# Designing a minibinder for a bacterial TIGR02646 family protein

The target is a TIGR02646 family protein from bacteria.

Target sequence: MPFETAKSFKKYQTKNWGEIPETIKAPLRQQLYDEQRGVCCYCCKSLGNGNTTIEHLKSRNEYPHKCFDYDNLLLSCRTAKQCDNAKGSQELLLTPLMDECEEEIKLNLAGELESDSKRGSEAIQMLNLNSRKACRHRKDLFTMMSEVFGYDLPYKPPIEIANEYALEILLTCLPDEGQRSELQYIVKKLTK

Starting binder sequence: MSRFERRLLEAGDREAAARVIREELDEQGTLAPHSAAAAVMRIGEQGDEDLARFVSDEVVRYLR

The two are predicted to dock like this:
Amino acid sequence: MPFETAKSFKKYQTKNWGEIPETIKAPLRQQLYDEQRGVCCYCCKSLGNGNTTIEHLKSRNEYPHKCFDYDNLLLSCRTAKQCDNAKGSQELLLTPLMDECEEEIKLNLAGELESDSKRGSEAIQMLNLNSRKACRHRKDLFTMMSEVFGYDLPYKPPIEIANEYALEILLTCLPDEGQRSELQYIVKKLTK
Amino acid sequence: MSRFERRLLEAGDREAAARVIREELDEQGTLAPHSAAAAVMRIGEQGDEDLARFVSDEVVRYLR
Repeated sequence: MPFETAKSFKKYQTKNWGEIPETIKAPLRQQLYDEQRGVCCYCCKSLGNGNTTIEHLKSRNEYPHKCFDYDNLLLSCRTAKQCDNAKGSQELLLTPLMDECEEEIKLNLAGELESDSKRGSEAIQMLNLNSRKACRHRKDLFTMMSEVFGYDLPYKPPIEIANEYALEILLTCLPDEGQRSELQYIVKKLTK
Repeated sequence: MSRFERRLLEAGDREAAARVIREELDEQGTLAPHSAAAAVMRIGEQGDEDLARFVSDEVVRYLR
């Protein structure tokens, strides 16, 4: 089990989520952070030192029996009108726990997420993952990379982006795991 | 292209590249990571993967 306190967490199953003390929630946030390699479960942006929310994938209101199930918990950013704040109690048919996310969600050169599947498109819209700021941020990341790799989008072949030795220098400069993970995610999406 | 990047590209072997890195550290007190990454990328494009790896390892050792 990746989180040793999971058994002690279950002893709170008869309590309200809000009654769980921070001494329990803080280690839980850290474990979710580590499992997600420092990025938001929905937008994959670095969480950094920012405020986060322990996300209930199946809502507490509709699935009270899953409220304390570790497998129902993720870490989300608190970005306004995005991710957790956009999802609320709605249900996703394509969830962050599904391996199909990597295949069904694509990234284009404008920094926009796309999906050929109905459930993928609904997830992008429900979570508001293509806000102007979100797309701008993703585009800024790969524009910065094109400066390093001599990559003039869309002209350079993907293999030059995947030069592992140059990428290792850039990753070493990033102070936090979430920033490193975010950059690796962008590189993966651009190299397919 | 920065002076540091150009000197790395012109080095041609490990001993020369190590000298460029050492001189840059002595002169500037730091290494410019983006310039080093760009140089490593171009060295790899020229087909010298051993030199690209060596330069990357040396820069990473300093930055850690």

Every structure and binding effect described here is computed rather than measured.

## 1. Positions 32 and 34

Q: The binder's loop residue A32 has no lasting target contact, and its H34 only grazes the target's M144, V148 and L170. Would A to P at position 32, with H to L at position 34, tighten or loosen the predicted grip?

A: Tighten it, and this design becomes the incumbent. L34 settles against the target's M144, and the binder's R42 gains a hydrogen bond to the backbone of target V148. P32 makes no steady contact. Leucine plausibly suits this greasy patch, and proline may stiffen the loop, but neither mutation is tested alone.

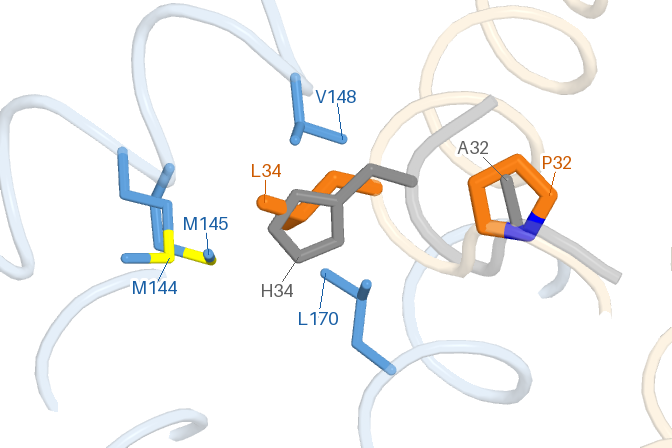
H to L at position 34 and A to P at position 32, with old side chains gray, new ones orange, and target M144, M145, V148 and L170 blue. Throughout, dashed lines are the polar contacts of just the one model drawn; the description keeps to bonds found in a majority of the models.

## 2. Position 38

Q: The binder's A38 just brushes target V148. Suppose we swap A to M at position 38. Is that a predicted upgrade for binding?

A: No, a downgrade, so the incumbent stays. M38 reaches target F149, but the binder loses its R42 hydrogen bond and the contact between its A36 and target I169. The longer side chain may nudge the helix out of place.

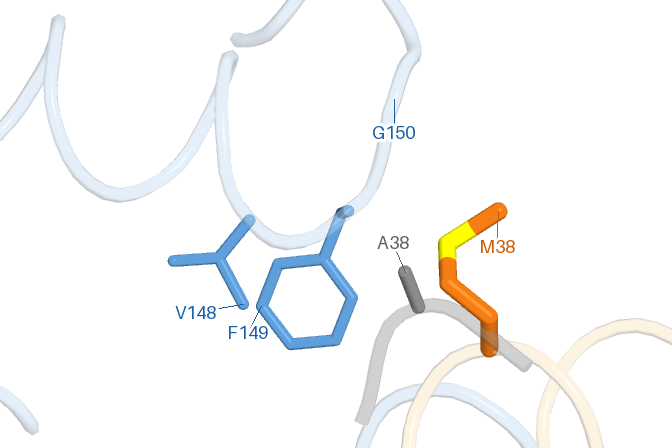
A to M at position 38, with target V148, F149 and G150.

## 3. Positions 49 and 60

Q: The binder's E49 rests on target I161, and its V60 on target E168 and I169. Is a colleague right that E to A at position 49, with V to L at position 60, weakens predicted binding?

A: Yes, greatly, and the incumbent stands. A49 only skims target Y165, while L60 keeps valine's partners. The binder's L34, A37 and M41 lose touch with target M144, L170 and A166, respectively. Either mutation could be shifting the fit.

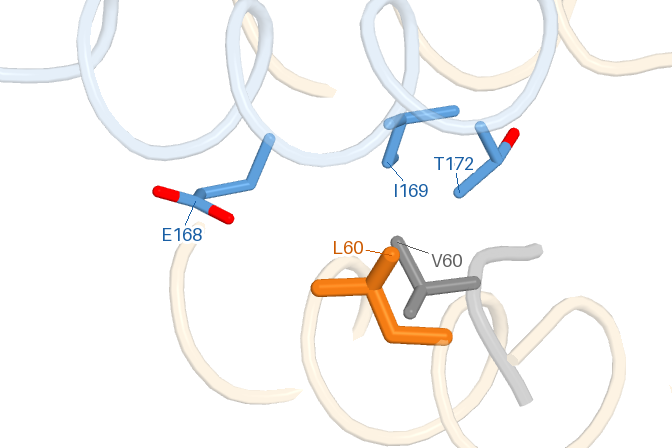
V to L at position 60, with target E168, I169 and T172.

## 4. Position 49

Q: The binder's E49 lies against target I161. What does E to D at position 49 do to modelled complex formation?

A: Complex formation is predicted to be disfavoured, so E49 stays. D49 leaves I161 and hardly reaches target Y165. The binder also loses its R42 hydrogen bond, L34's contact with target M144, and A36's with target I169. Since the charge is unchanged, glutamate's extra length probably matters.

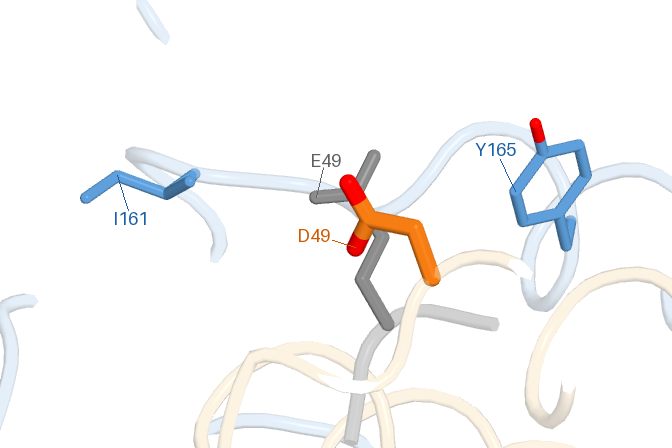
E to D at position 49, with target I161 and Y165.

## 5. Positions 49 and 59

Q: The binder's E49 meets target I161, and its V59 meets target I169. Is E to P at position 49, with V to I at position 59, positive, negative or null for predicted affinity?

A: Negative, most likely, and neither is kept. I59 still meets I169, and binder L63 gains target C173, but P49 loses I161 and the binder's R42 hydrogen bond disappears. Proline may lack the necessary reach, though the mutations cannot be judged separately.

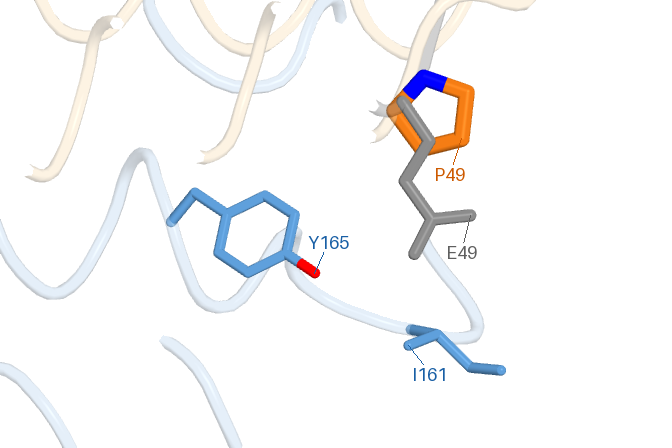
E to P at position 49, with target I161 and Y165.

## 6. Position 41

Q: The binder's M41 nestles among target F149, A162, N163 and A166. Would M to Q at position 41 tighten or loosen the modelled grip?

A: Tighten it, making this the new incumbent. Q41 keeps F149 and hydrogen bonds to the backbone of target I161 and N163. The binder's E49 now hydrogen bonds to N163 too, and its V60 gains target T172. Glutamine is about as long as methionine, but its amide can pair with the loop's backbone, which likely explains the gain.

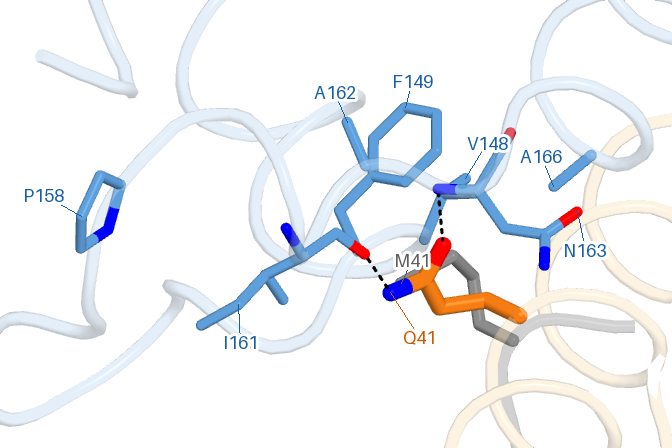
M to Q at position 41, with target residues including F149, I161, A162 and N163.

## 7. Position 59

Q: The binder's V59 leans on target I169. Suppose we try V to L at position 59. Does predicted binding get an upgrade?

A: No, more of a wash, so V59 stays. L59 also leans on I169, while binder L63 gains target C173 and binder V60 loses target E168. Either hydrophobic side chain seems adequate here.

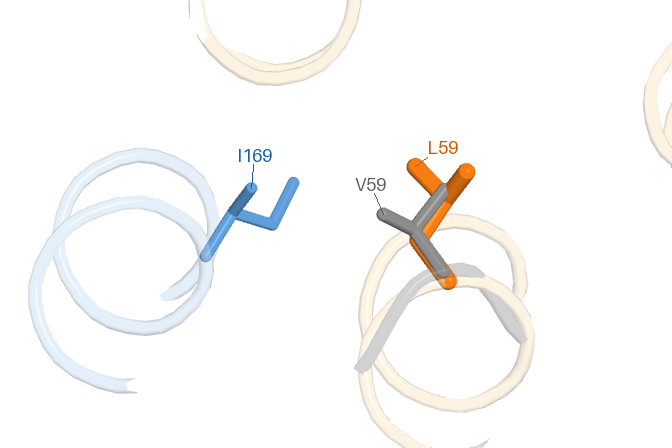
V to L at position 59, with target I169.

## 8. Position 40

Q: The binder's V40 sits against target Y165, A166 and I169. A colleague expects V to Y at position 40 to bind more poorly than the incumbent. Do the predictions agree?

A: Yes, by a wide margin, and the mutation is dropped. The complex cannot be modelled reliably, so its new contacts are unknown. A tyrosine ring is probably too large for the space valine fills.

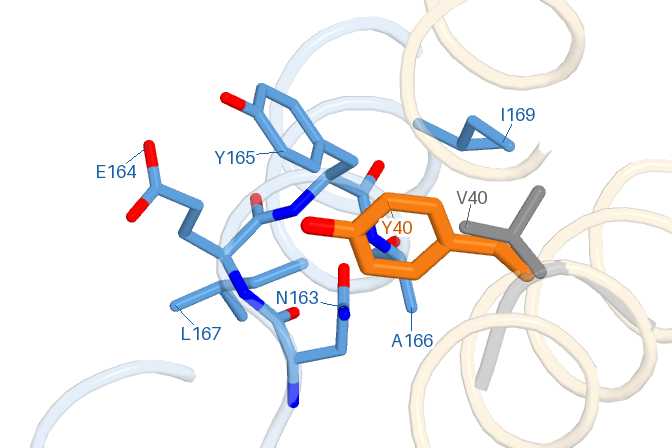
V to Y at position 40, laid onto the earlier design's pose, with target residues including Y165, A166 and I169.

## 9. Positions 34 and 40

Q: The binder's L34 touches target M144 and V148, and its V40 touches target Y165, A166 and I169. How does complex formation respond to L to I at position 34, with V to A at position 40?

A: It is predicted to be disfavoured, and the incumbent holds. I34 keeps leucine's partners and adds target E147, but A40 retains only A166. Alanine may leave a hollow beside Y165 and I169, although the isoleucine could also contribute.

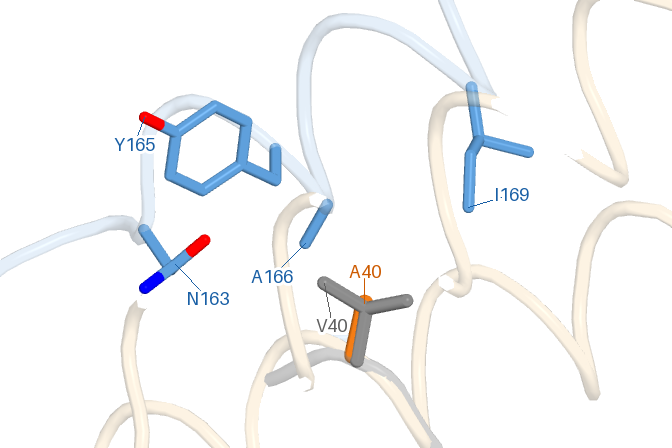
V to A at position 40, with target N163, Y165, A166 and I169.

## 10. Positions 38 and 52

Q: The binder's A38 now rests on target V148, while its A52 grazes target N163 and Y165. How would you rate A to L at position 38, with A to G at position 52, for predicted affinity?

A: Strongly negative, so both are discarded. L38 still meets V148, G52 only brushes Y165, and binder E49 loses its hydrogen bond to N163. Leucine may crowd the site, as methionine seemed to, and glycine may destabilize its helix.

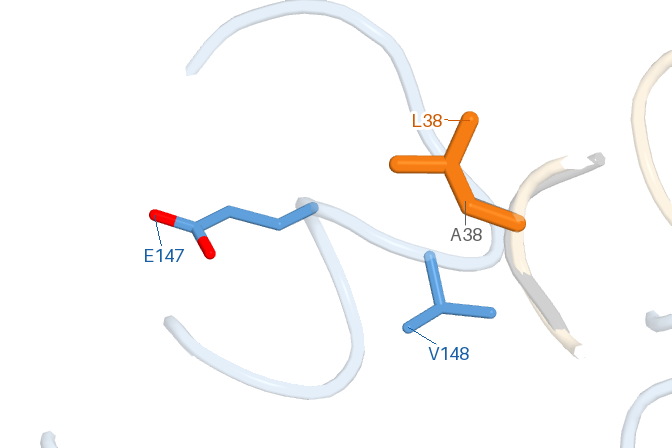
A to L at position 38, with target E147 and V148.

## 11. Position 49

Q: The binder's E49 hydrogen bonds to target N163. Would E to W at position 49 tighten or loosen the predicted hold?

A: Loosen it, so glutamate remains. W49 lies against target N163 and Y165, and the backbone of binder V40 gains a hydrogen bond to N163. These apparently do not replace glutamate's own bond. Taken with the shorter replacements, this suggests a need for both reach and a polar tip.

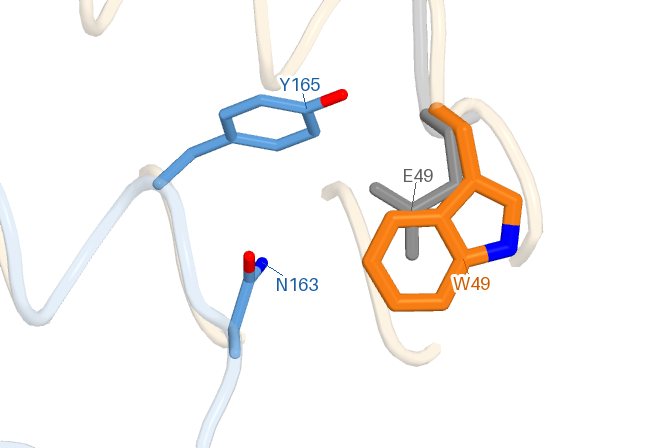
E to W at position 49, with target N163 and Y165.

## 12. Position 56

Q: The binder's S56 touches target Y165 and I169 and hydrogen bonds to the Y165 backbone. Suppose we make S to A at position 56. Is that a predicted upgrade?

A: No, about even, and S56 stays. A56 keeps the packing without the hydrogen bond, while binder D57 comes near the like-charged target E168. The hydroxyl appears dispensable.

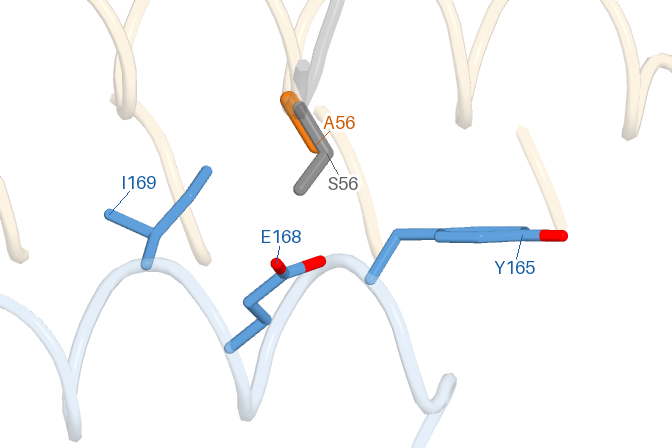
S to A at position 56, with target Y165, E168 and I169.

## 13. Position 63

Q: The binder's L63 makes glancing contact with target I169, T172 and C173. Is a colleague right to expect weaker binding from L to A at position 63?

A: No, it is predicted to bind more strongly and becomes the incumbent. A63 tucks against C173, the binder's P33 and L34 reach target L174, and its Q41 packs against target N163. Binder A37 gives up target A166 and L170, and binder V60 gives up target E168. Removing bulk may let this end of the binder settle closer.

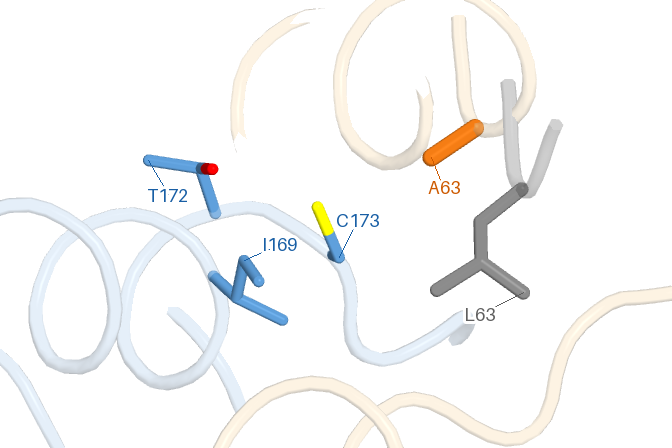
L to A at position 63, with target I169, T172 and C173.

## 14. Position 53

Q: The binder's R53 lies along target Y165. What does R to V at position 53 do to complex formation?

A: It is predicted to leave it about the same, so R53 stays. V53 also contacts Y165, while binder V60 regains target E168 and binder S56 loses target I169. The ring seems to need a packing partner more than a positive charge.

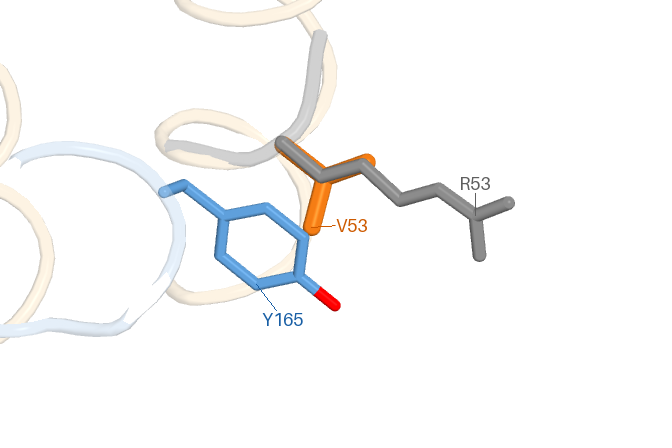
R to V at position 53, with target Y165.

## 15. Position 64

Q: The binder's R64 formed a salt bridge with target E168 at the start but now only skims it. Is R to N at position 64 positive, negative or null for predicted affinity?

A: Null, most likely, and the incumbent is unchanged. N64 has no lasting target contact. With the salt bridge already gone, there was probably little to lose.

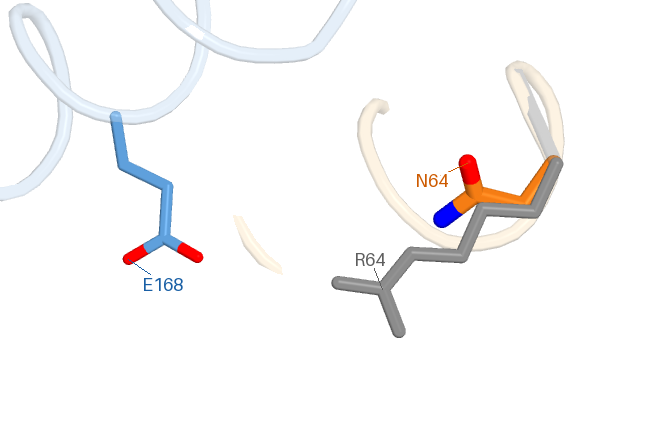
R to N at position 64, with target E168.

## 16. Positions 33 and 36

Q: The binder's P33 sits on target C173 and L174, and its A36 on target I169. Would P to N at position 33, with A to W at position 36, tighten or loosen the modelled grip?

A: Loosen it sharply, so neither is kept. N33 merely grazes I169 and C173, and W36 hardly meets I169. Despite gains elsewhere, binder L34 loses L174, and binder V60 and A63 lose C173. Tryptophan may wedge the surfaces apart, or polar asparagine may suit this patch poorly.

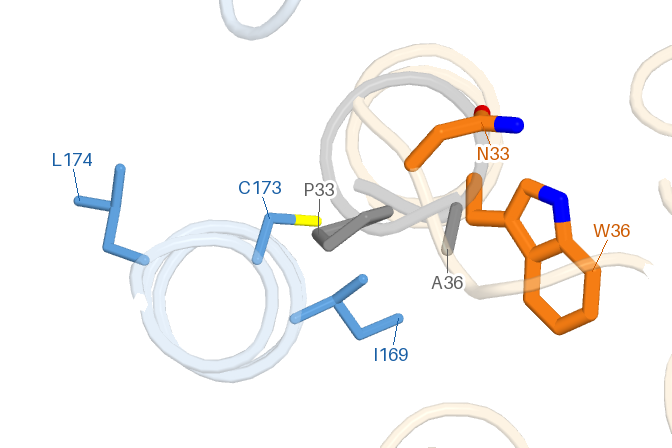
P to N at position 33 and A to W at position 36, with target I169, C173 and L174.

## 17. Positions 36 and 44

Q: The binder's A36 touches target I169, and its G44 brushes target N163. Suppose we combine A to L at position 36 with G to S at position 44. Is that a predicted upgrade?

A: No, a steep downgrade, and the incumbent remains. L36 keeps I169, and S44 hydrogen bonds to N163. Binder L34 loses target L174, and binder V60 trades target C173 for E168 and T172. The contacts do not readily explain so large a drop, though added bulk at either position might.

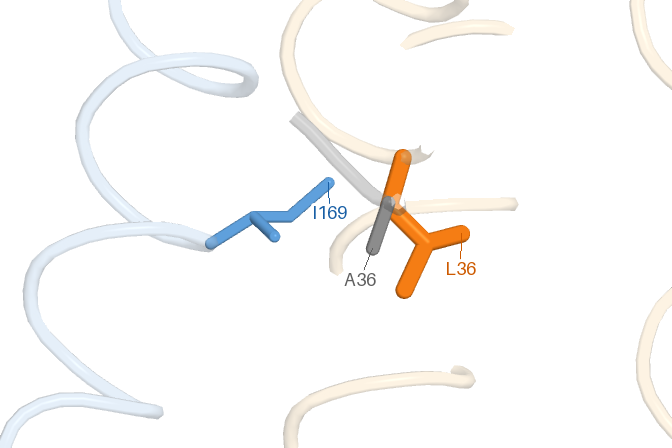
A to L at position 36, with target I169.

## 18. Position 56

Q: The binder's S56 meets target Y165 and I169, with a hydrogen bond to the Y165 backbone. Does S to F at position 56 weaken predicted binding, as a colleague thinks?

A: Yes, severely, so serine stays. F56 touches target Y165, E168 and I169, but binder A36 loses I169 and binder V60 loses target C173. Alanine gave up the same hydrogen bond without evident cost, so the ring's bulk is the likelier cause.

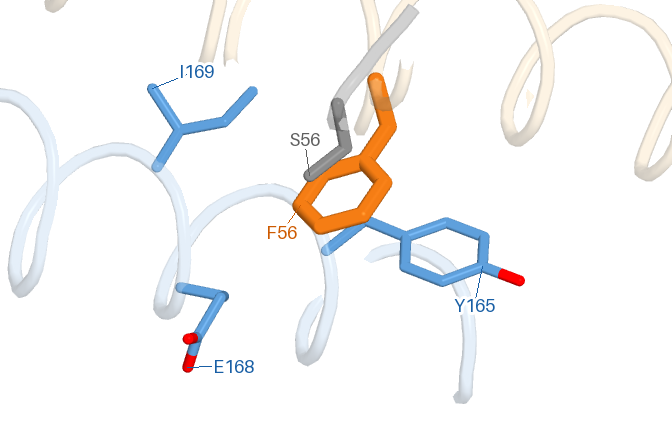
S to F at position 56, with target Y165, E168 and I169.

## What this target wants

The best design is design 13, which carries A to P at position 32, H to L at position 34, M to Q at position 41 and L to A at position 63. It is predicted to bind far better than the start, and its interface is modelled with confidence.

Final binder sequence: MSRFERRLLEAGDREAAARVIREELDEQGTLPPLSAAAAVQRIGEQGDEDLARFVSDEVVRYAR

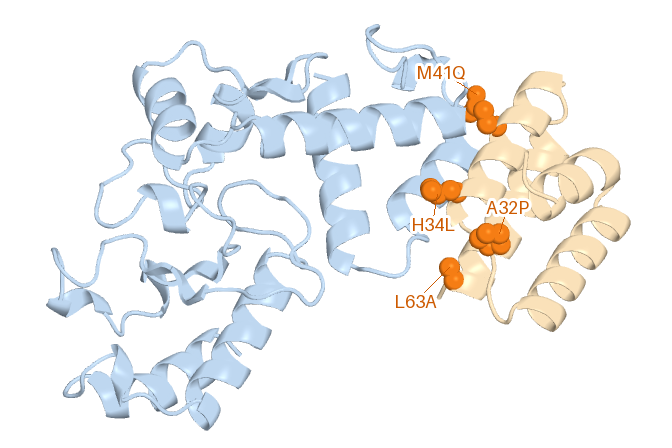
The whole final complex, with the target pale blue, the binder pale orange, and side chains that differ from the start as orange spheres.

The predictions favor modest hydrophobic side chains over the target's greasy surface. The binder's V40 fits against target Y165, A166 and I169, and its A36, A37, S56 and V59 also surround I169. Its P33, V60 and A63 cover target C173, while its L34 spans target M144, V148 and L174.

Near the target's loop at N163, they favor long polar side chains: glutamine at binder position 41 to bond with the backbone, and glutamate at 49 to bond with N163. The binder's R42 adds a hydrogen bond to the backbone of target V148. There is latitude for valine at binder position 53, alanine at 56, leucine at 59 and asparagine at 64.

The predictions discourage replacing the binder's E49 and adding bulk at its positions 38, 40, 56 and 63. Bulk at 36 is also suspect, though tested only alongside other mutations. Overall, they favor small side chains where the helices meet and polar tips that reach a partner.